Scientist: The target is bacterial 6,7-dimethyl-8-ribityllumazine synthase: MTKVIEGDFSANTAKFTLVVGRFNSAIVDNLCAGAIDTLRRQGVPEANITVVRVPGAYEMPLAAQRVAAKGGTDAIIALGAVIRGGTPHFDFVAGECSSGLARVSLDHDIPIAFGVLTTDTIEQAVERSGTKAGNKGADVAMTALEMVSLLRNIG

The starting minibinder, our baseline, is: SEEEEQARIIAKVVVEQLRERGIYDEDRILEIIFKIIDKLEDTIEERGLSEEEVEEEAIEEIQ

Backbone model:
């Protein structure tokens, strides 16, 4: 019989650090609010949630690395928005953010939920951040909870 | 989802209307979009508005 190891959303004693970009703040602040609301609704105490503000997506990997290296954080949730035409060198910024966070996650053995929107238009970014049911920040907060639980179950 | 599509419709209408009025500052446009979505979200869900009705309500809220 195949053994299946899964996470759930019960890791509410865990500590989370949100690395939140300032660029495109109207969108990103909604993502951040959605993530915090989601963690709180799952029972994570406010004291277990830390927000680290960075200028933009390019700066996230270094901040995340310092958070991971310091210890005391069980998962990182990266929240940002990179919109084509509104961000110079769109492909470069999005790529360096994505690959840098992946490297930090593997190097420090810490889950990093990727909630950085990469869209062609502001309307598309609003689509993913504008309602309670349509909030990428909320989605990646659930991912972070599940990953903490999963990694604990793997051992 | 239907909620994500409605948010996109509101955003598109607001961008078009504000740009016609000479407003191009994306931060200002976004603030207005999110305020309108917040005001209309419960109404759209409760009444089950069509896409055309969502557009009409968004235009009225820009007033």
């Amino acid at each position: 019989m195949t053994k299946v190891i899964e996470g759930d959303f019960s890791a509410n004693t865990a500590k989370f650090t949100l690395v939140v970009g300032r660029f495109n703040s109207a969108i990103v602040d909604n993502l951040c609010a959605g993530a915090i609301d989601t963690l709180r609704r799952q029972g994570v105490p406010e004291a277990n949630i830390t927000v680290v503000r960075v200028p933009g997506a390019y700066e996230m990997p270094l901040a995340a690395q310092r958070v991971a290296a310091k210890g005391g954080t069980d998962a990182i949730i990266a929240l940002g928005a990179v919109i084509r035409g509104g961000t110079p060198h769109f492909d470069f910024v999005a790529g360096e953010c994505s690959s840098g966070l992946a490297r930090v996650s593997l190097d420090h053995d810490i889950p990093i939920a990727f909630g950085v929107l990469t869209t062609d238009t502001i309307e598309q970014a609003v689509e993913r951040s504008g309602t309670k049911a349509g909030n990428k920040g909320a989605d990646v907060a659930m991912t972070a909870l599940e990953m903490v639980s999963l990694l604990r179950n793997i051992g | 989802s239907e909620e994500e599509e409605q948010a996109r419709i509101i955003a598109k209408v607001v961008v078009e209307q504000l740009r016609e009025r000479g407003i191009y500052d994306e931060d200002r446009i976004l603030e207005i979009i999110f305020k309108i979505i917040d005001k209309l979200e419960d109404t759209i869900e409760e009444r089950g508005l069509s896409e055309e009705e969502v557009e009409e309500e968004a235009i009225e809220e820009i007033q």

Where do they meet?

Colleague: The binder's first two helices cover target N24, A26, I27 and N30, the helical stretch I122 to R128, and the loop S129 to G134. All structures and binding changes here are computed predictions, not measurements.

Scientist: Assume E4R+V15E+F34V+I37S were introduced. Binder E4 touches target E127 and G134, V15 touches I122 and E123, F34 spans A26, I27, N30, V126 and G130, and I37 meets G130. Is binding predicted to drop?

Colleague: Yes, sharply, with no reliable placement of the binder. Shrinking F34 and I37 probably removes hydrophobic cover, while E15 could repel target E123.

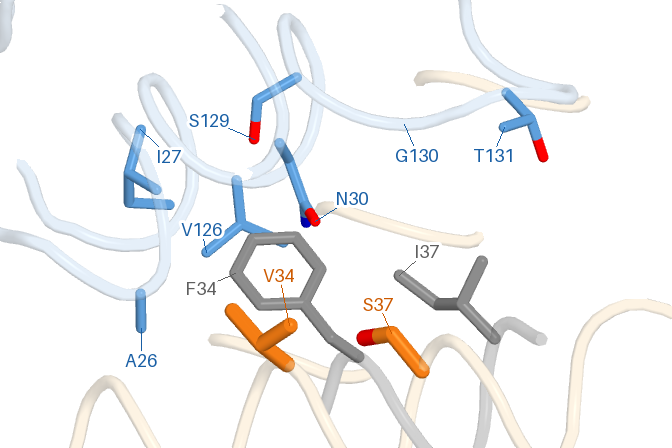
F34V and I37S near target I27, V126 and G130, with old side chains gray, new ones orange and target residues blue. In every panel, a dashed line is a polar contact in that particular model; a bond that most other predictions lack is treated as absent in the text.

Scientist: Could E3N+E4D+R8L+K12I weaken the interaction? Binder E3 contacts target T131 and A133, E4 and R8 contact E127, and K12 grazes E123.

Colleague: Yes, it likely weakens it greatly. The binding mode becomes uncertain, so no single substitution can be blamed.

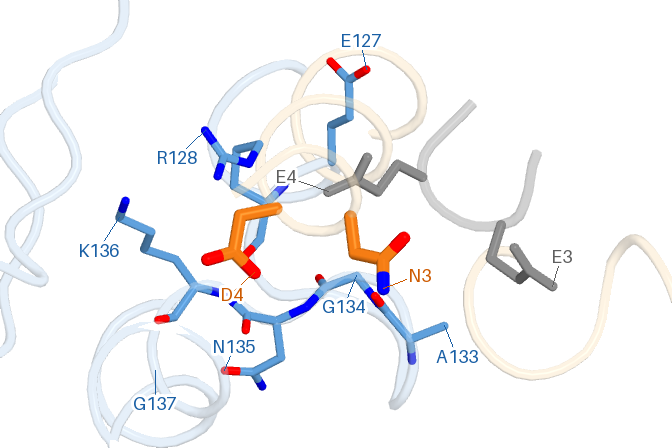
E3N and E4D, overlaid on the earlier pose, near target E127, R128 and A133.

Scientist: What happens with E3D+A7L+A11F+L30F? Besides E3's loop contacts, binder A7 brushes target V126, E127 and T131, A11 faces E123 and V126, and L30 rests on A26, I27 and I122.

Colleague: Predicted binding gets much weaker, without a dependable pose. The larger side chains may crowd a close-fitting surface.

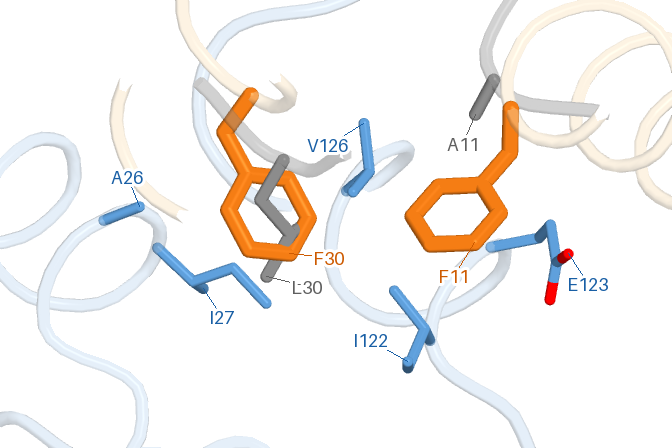
L30F and A11F near target I27, I122 and V126.

Scientist: Does F34Y leave binding unchanged? That binder ring, in helix 2, lies across target A26, I27, N30, V126 and G130.

Colleague: No, predicted binding rises greatly, making this the baseline. Tyrosine keeps those contacts except A26 and hydrogen-bonds to target S129. Its hydroxyl apparently adds a polar anchor while the ring preserves the packing.

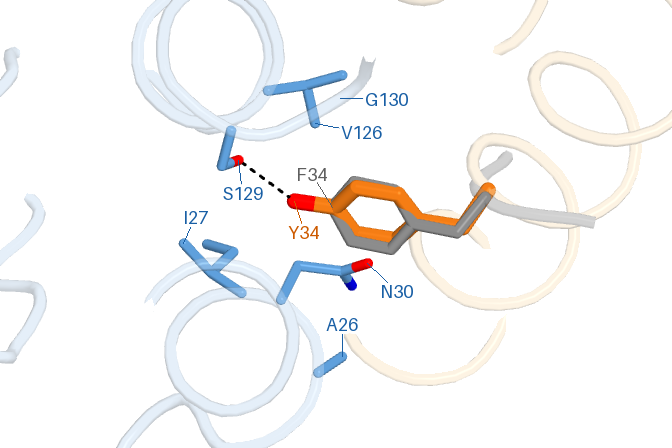
F34Y near target I27, N30, V126 and S129.

Scientist: What's the effect of A7Y+A11H+V15Q+E41D? Binder A7, A11 and V15 line the target helix around E123 and V126, while E41 touches T131 and hydrogen-bonds to K132's backbone.

Colleague: Negative, and strongly so in the prediction, with no trustworthy pose. Bulk may again replace the alanines poorly, and aspartate may not reach the loop.

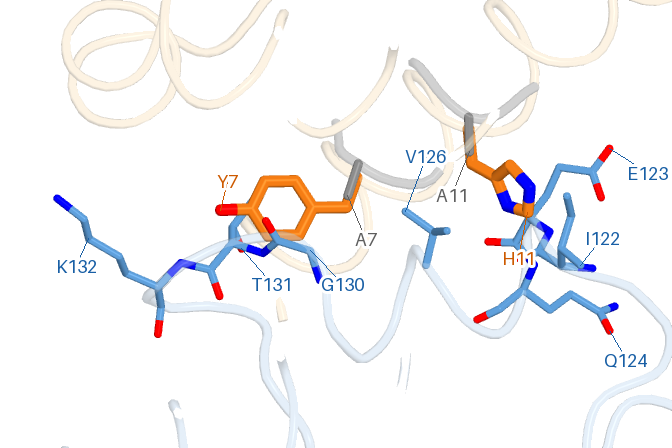
A7Y and A11H, overlaid on the earlier pose, near target E123, V126 and T131.

Scientist: Is the binder worse than the baseline after E3H+E26W? Its E3 touches target A133, and its E26 touches I122.

Colleague: Yes, it's predicted to bind far worse and finds no clear position. Either ring might fit poorly, but the contacts don't settle it.

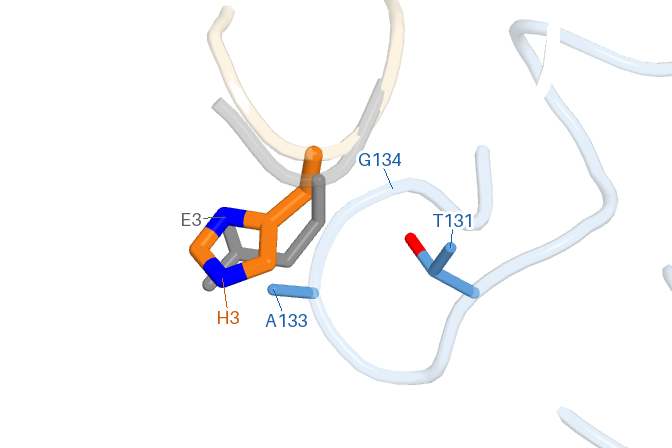
E3H near target T131, A133 and G134.

Scientist: Assume E3P+V15N instead. Binder E3 meets target A133, and V15 lies against I122 and E123. Is binding predicted to drop?

Colleague: No, it's predicted to rise, and this becomes the baseline. P3 contacts target T131 and A133, and N15 hydrogen-bonds to E123. Proline is tolerated near a helix's start, and an amide suits a carboxylate neighbour, so either could contribute.

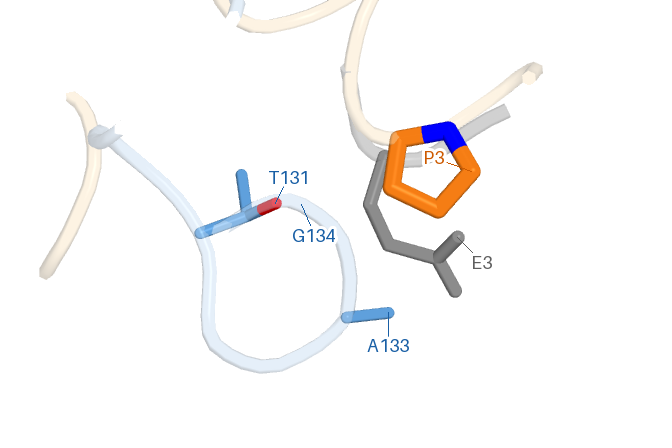
E3P near target T131, A133 and G134.

Scientist: Could D38P+D42E weaken the interaction? Binder D38 only skims target G130, and D42 skims K132.

Colleague: Yes, it likely does. Neither replacement holds a target contact, although binder Y34 gains A26. Proline this deep in helix 2 may distort the backbone.

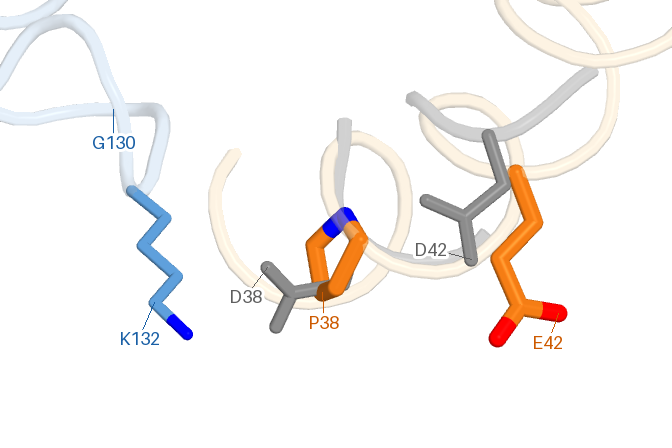
D42E and D38P near target G130 and K132.

Scientist: What happens with E4Y+I33Q? Binder E4 touches target E127 and G134 and now forms a salt bridge with R128, while I33 rests on V126.

Colleague: Modelled binding gets much weaker, and the pose is unresolved. Tyrosine cannot supply that charge pairing, and polar glutamine probably covers valine less well.

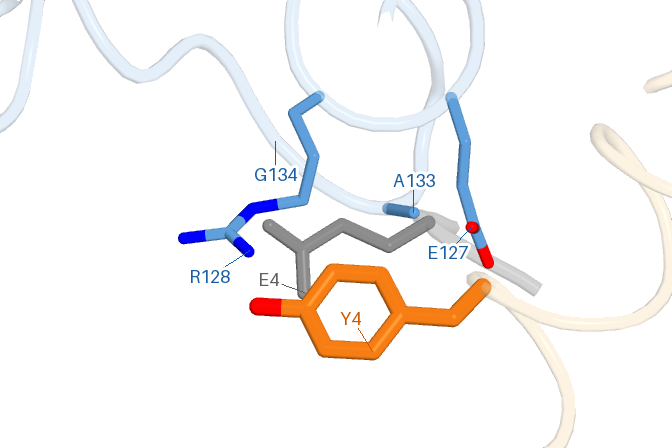
E4Y near target E127, R128 and G134.

Scientist: Does R8L+D25E+E26K+D27N leave binding unchanged? Binder R8 forms a salt bridge with target E127, E26 grazes I122, and D25 and D27 have no lasting contact.

Colleague: No, predicted binding goes up, and the baseline takes all four. L8 lies along target E123 and E127, while K26 touches I122 and hydrogen-bonds to N24. Binder N27 brushes target A26, K12 settles against E123, and E25 stays clear. The added packing and hydrogen bond may outweigh the lost salt bridge. R8L also appeared in an earlier losing candidate, so a group's result cannot judge each member.

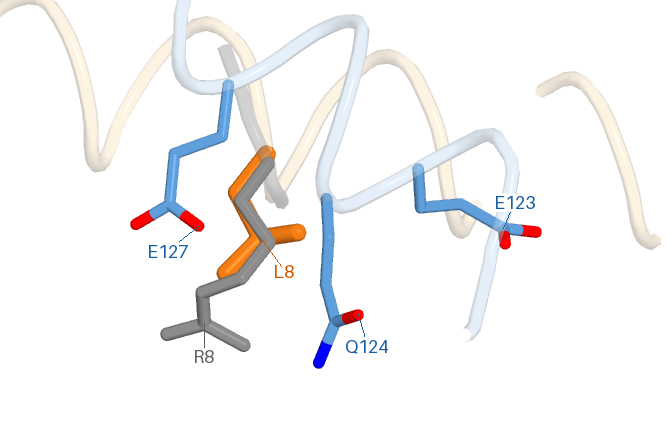
R8L near target E123, Q124 and E127.

Scientist: What does L30Q+Y34M do? Binder L30 covers target A26, I27 and I122, and Y34 packs around V126 while bonding to S129.

Colleague: Negative, by a large predicted margin. M34 keeps the packing but loses the S129 bond. Q30 hydrogen-bonds to target N24 and leaves A26, while binder K26 loses its N24 bond and E4 loses E127. The new bond seemingly only replaces an existing one, and puts a polar group on a hydrophobic patch.

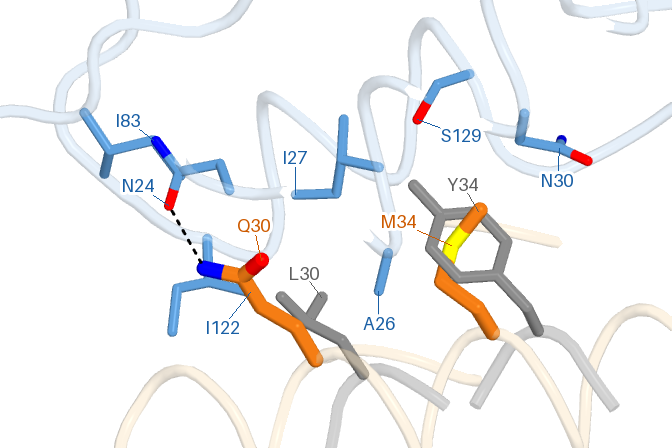
Y34M and L30Q near target N24, I27, I122 and S129.

Scientist: Is Y34K+I37S a worse binder than the baseline? Binder Y34 bonds to target S129, and both it and I37 cover G130.

Colleague: Yes, far worse in the prediction, with no credible pose. Flexible, charged lysine and small serine probably cannot cover the surface as the ring and isoleucine do.

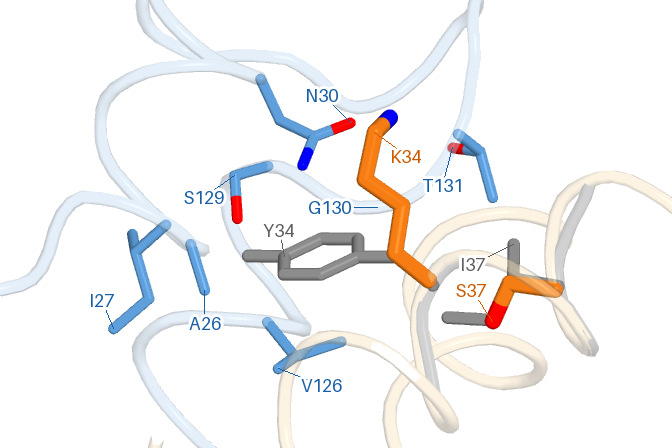
Y34K and I37S, overlaid on the earlier pose, near target V126, S129 and G130.

Scientist: Assume Y24K+I59A. Binder Y24, in a loop, and I59, in helix 3, make no regular target contact. Is binding predicted to drop?

Colleague: No, it's predicted to stay level. Both replacements remain off the interface, and we keep the baseline.

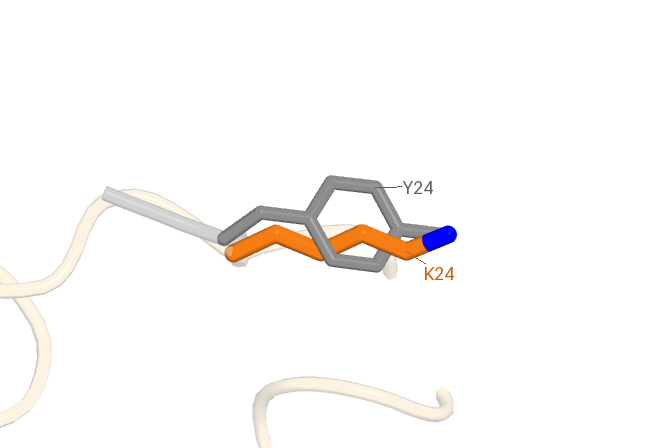
Y24K, with no target residue close enough to draw.

Scientist: Could E5R weaken the interaction? Binder E5 starts out near the like-charged target E127, but has no persistent contact in the baseline.

Colleague: Unlikely; it should stay similar, and isn't kept. R5 finds no partner either, which probably explains why reversing the charge matters so little.

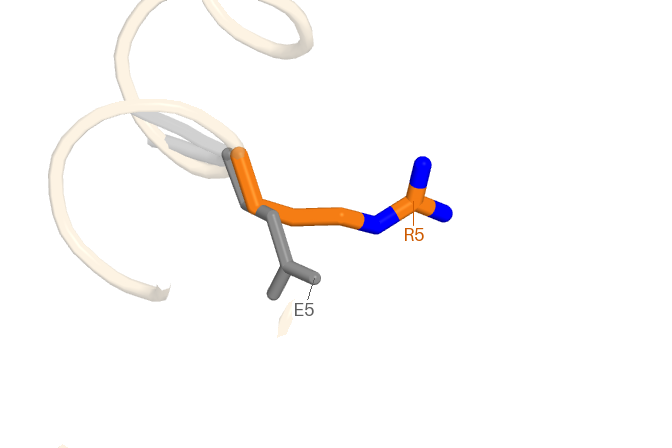
E5R, with no target residue in drawing range.

Scientist: What happens with R28E? Binder R28, in helix 2, has no stable target contact.

Colleague: Nothing really; predicted binding is roughly unchanged. E28 doesn't engage the target either, and the baseline stands.

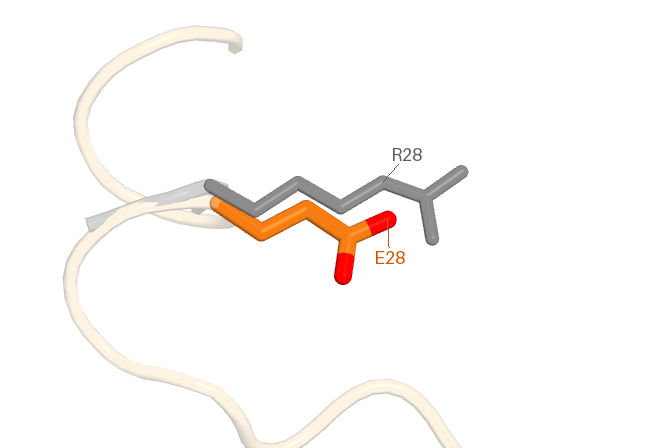
R28E, with no target residue near enough to show.

Scientist: Does L8F+Y34F leave binding unchanged? Binder L8 lies on target E123 and E127, and Y34 bonds to S129.

Colleague: No, predicted binding goes down. F8 adds target Q124 and F34 regains A26, but the S129 bond disappears and binder K12 leaves E123. Given F34Y's result alone, the missing hydroxyl is the likelier cause.

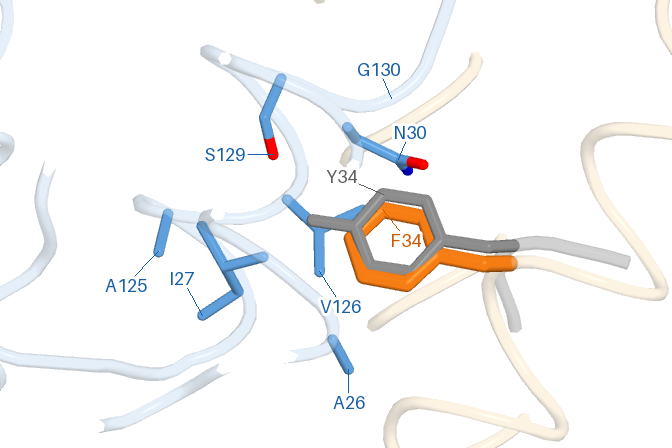
Y34F near target A26, V126 and S129.

Scientist: What's the effect of P3I+L8F+A11E+D38S? Binder P3 touches target T131 and A133, L8 meets E123 and E127, A11 faces E123 and V126, and D38 skims G130.

Colleague: Negative; the predicted loss is large and the placement unreliable. A11E is a suspect, bringing bulk and negative charge toward target E123, though it isn't tested alone.

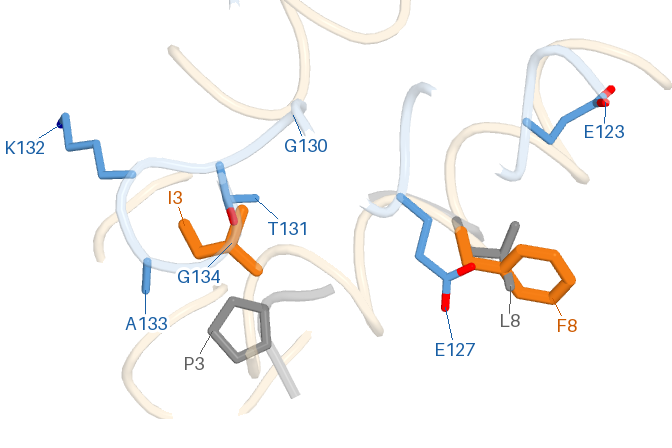
P3I and L8F, overlaid on the earlier pose, near target E123, E127 and T131.

Scientist: Is the binder worse than the baseline after K26A+E41D? Its K26 bonds to target N24 and touches I122, and its E41 touches T131 and bonds to K132's backbone.

Colleague: Yes, it's predicted to bind far worse. Alanine retains only I122, and D41 loses hold of the target. Binder A7 also leaves V126, and D42 loses a salt bridge with K132. The shorter side chains seem to release both ends of helix 2's contact strip.

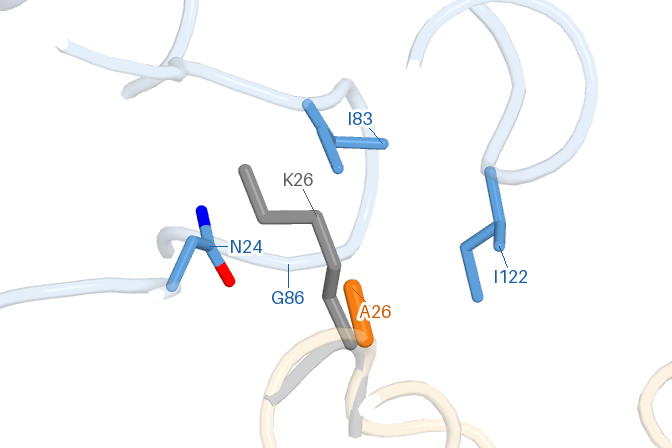
K26A, with the old binder overlaid on the new pose, near target N24 and I122.

Scientist: Assume L8R+N15V+E31K+Y34F. Binder L8 touches target E123 and E127, N15 bonds to E123, Y34 bonds to S129, and E31 has no consistent contact. Is binding predicted to drop?

Colleague: Yes, steeply. R8 recovers the salt bridge with target E127, but V15 merely grazes E123, F34 cannot bond to S129, binder K12 leaves E123, and K31 finds no partner. The salt bridge apparently can't repay those losses.

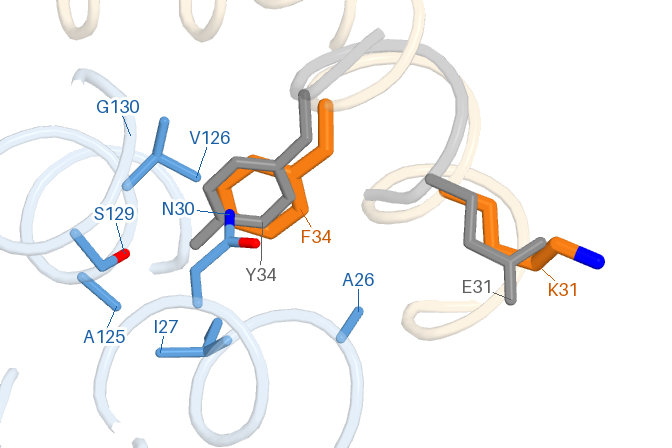
Y34F and E31K near target I27, V126 and S129.

Scientist: Which design is best overall?

Colleague: The one carrying E3P+R8L+V15N+D25E+E26K+D27N+F34Y, predicted to bind far better than the start, with a confidently modelled interface: SEPEEQALIIAKVVNEQLRERGIYEKNRILEIIYKIIDKLEDTIEERGLSEEEVEEEAIEEIQ

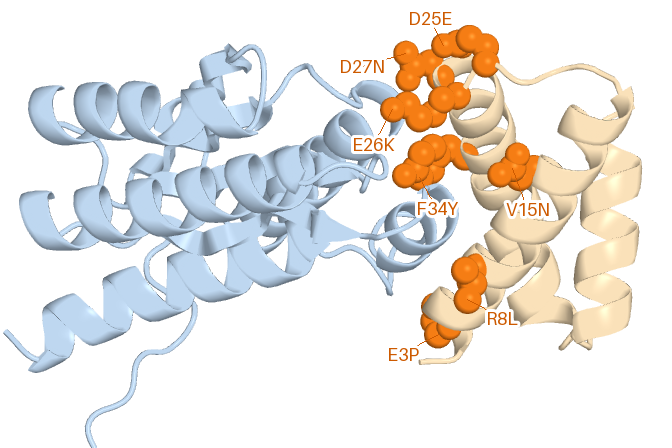
The final complex, with the target pale blue, the binder pale orange and side chains that differ from the start as orange spheres.

Scientist: What does this target want from a binder?

Colleague: The predictions favor a hydrophobic centre edged with hydrogen bonds. The clearest preference is tyrosine at binder position 34, covering target I27, V126 and G130 and bonding to S129. Binder L30, I33 and I37 extend that cover, while small A7 and A11 fit against target V126.

Around them, the predictions favor long polar side chains at binder K26 and E41, reaching target N24 and K132's backbone, and an amide at position 15 for E123. Binder P3 and E4 meet the target loop, L8 lies along E123 and E127, and D42 pairs with K132. These preferences rest on grouped substitutions and are less certain.

They argue against enlarging binder positions 7 and 11, making the hydrophobic centre polar, shortening K26 and E41, placing proline within helix 2, or removing Y34's hydroxyl. Charge reversals away from the interface offer little predicted gain.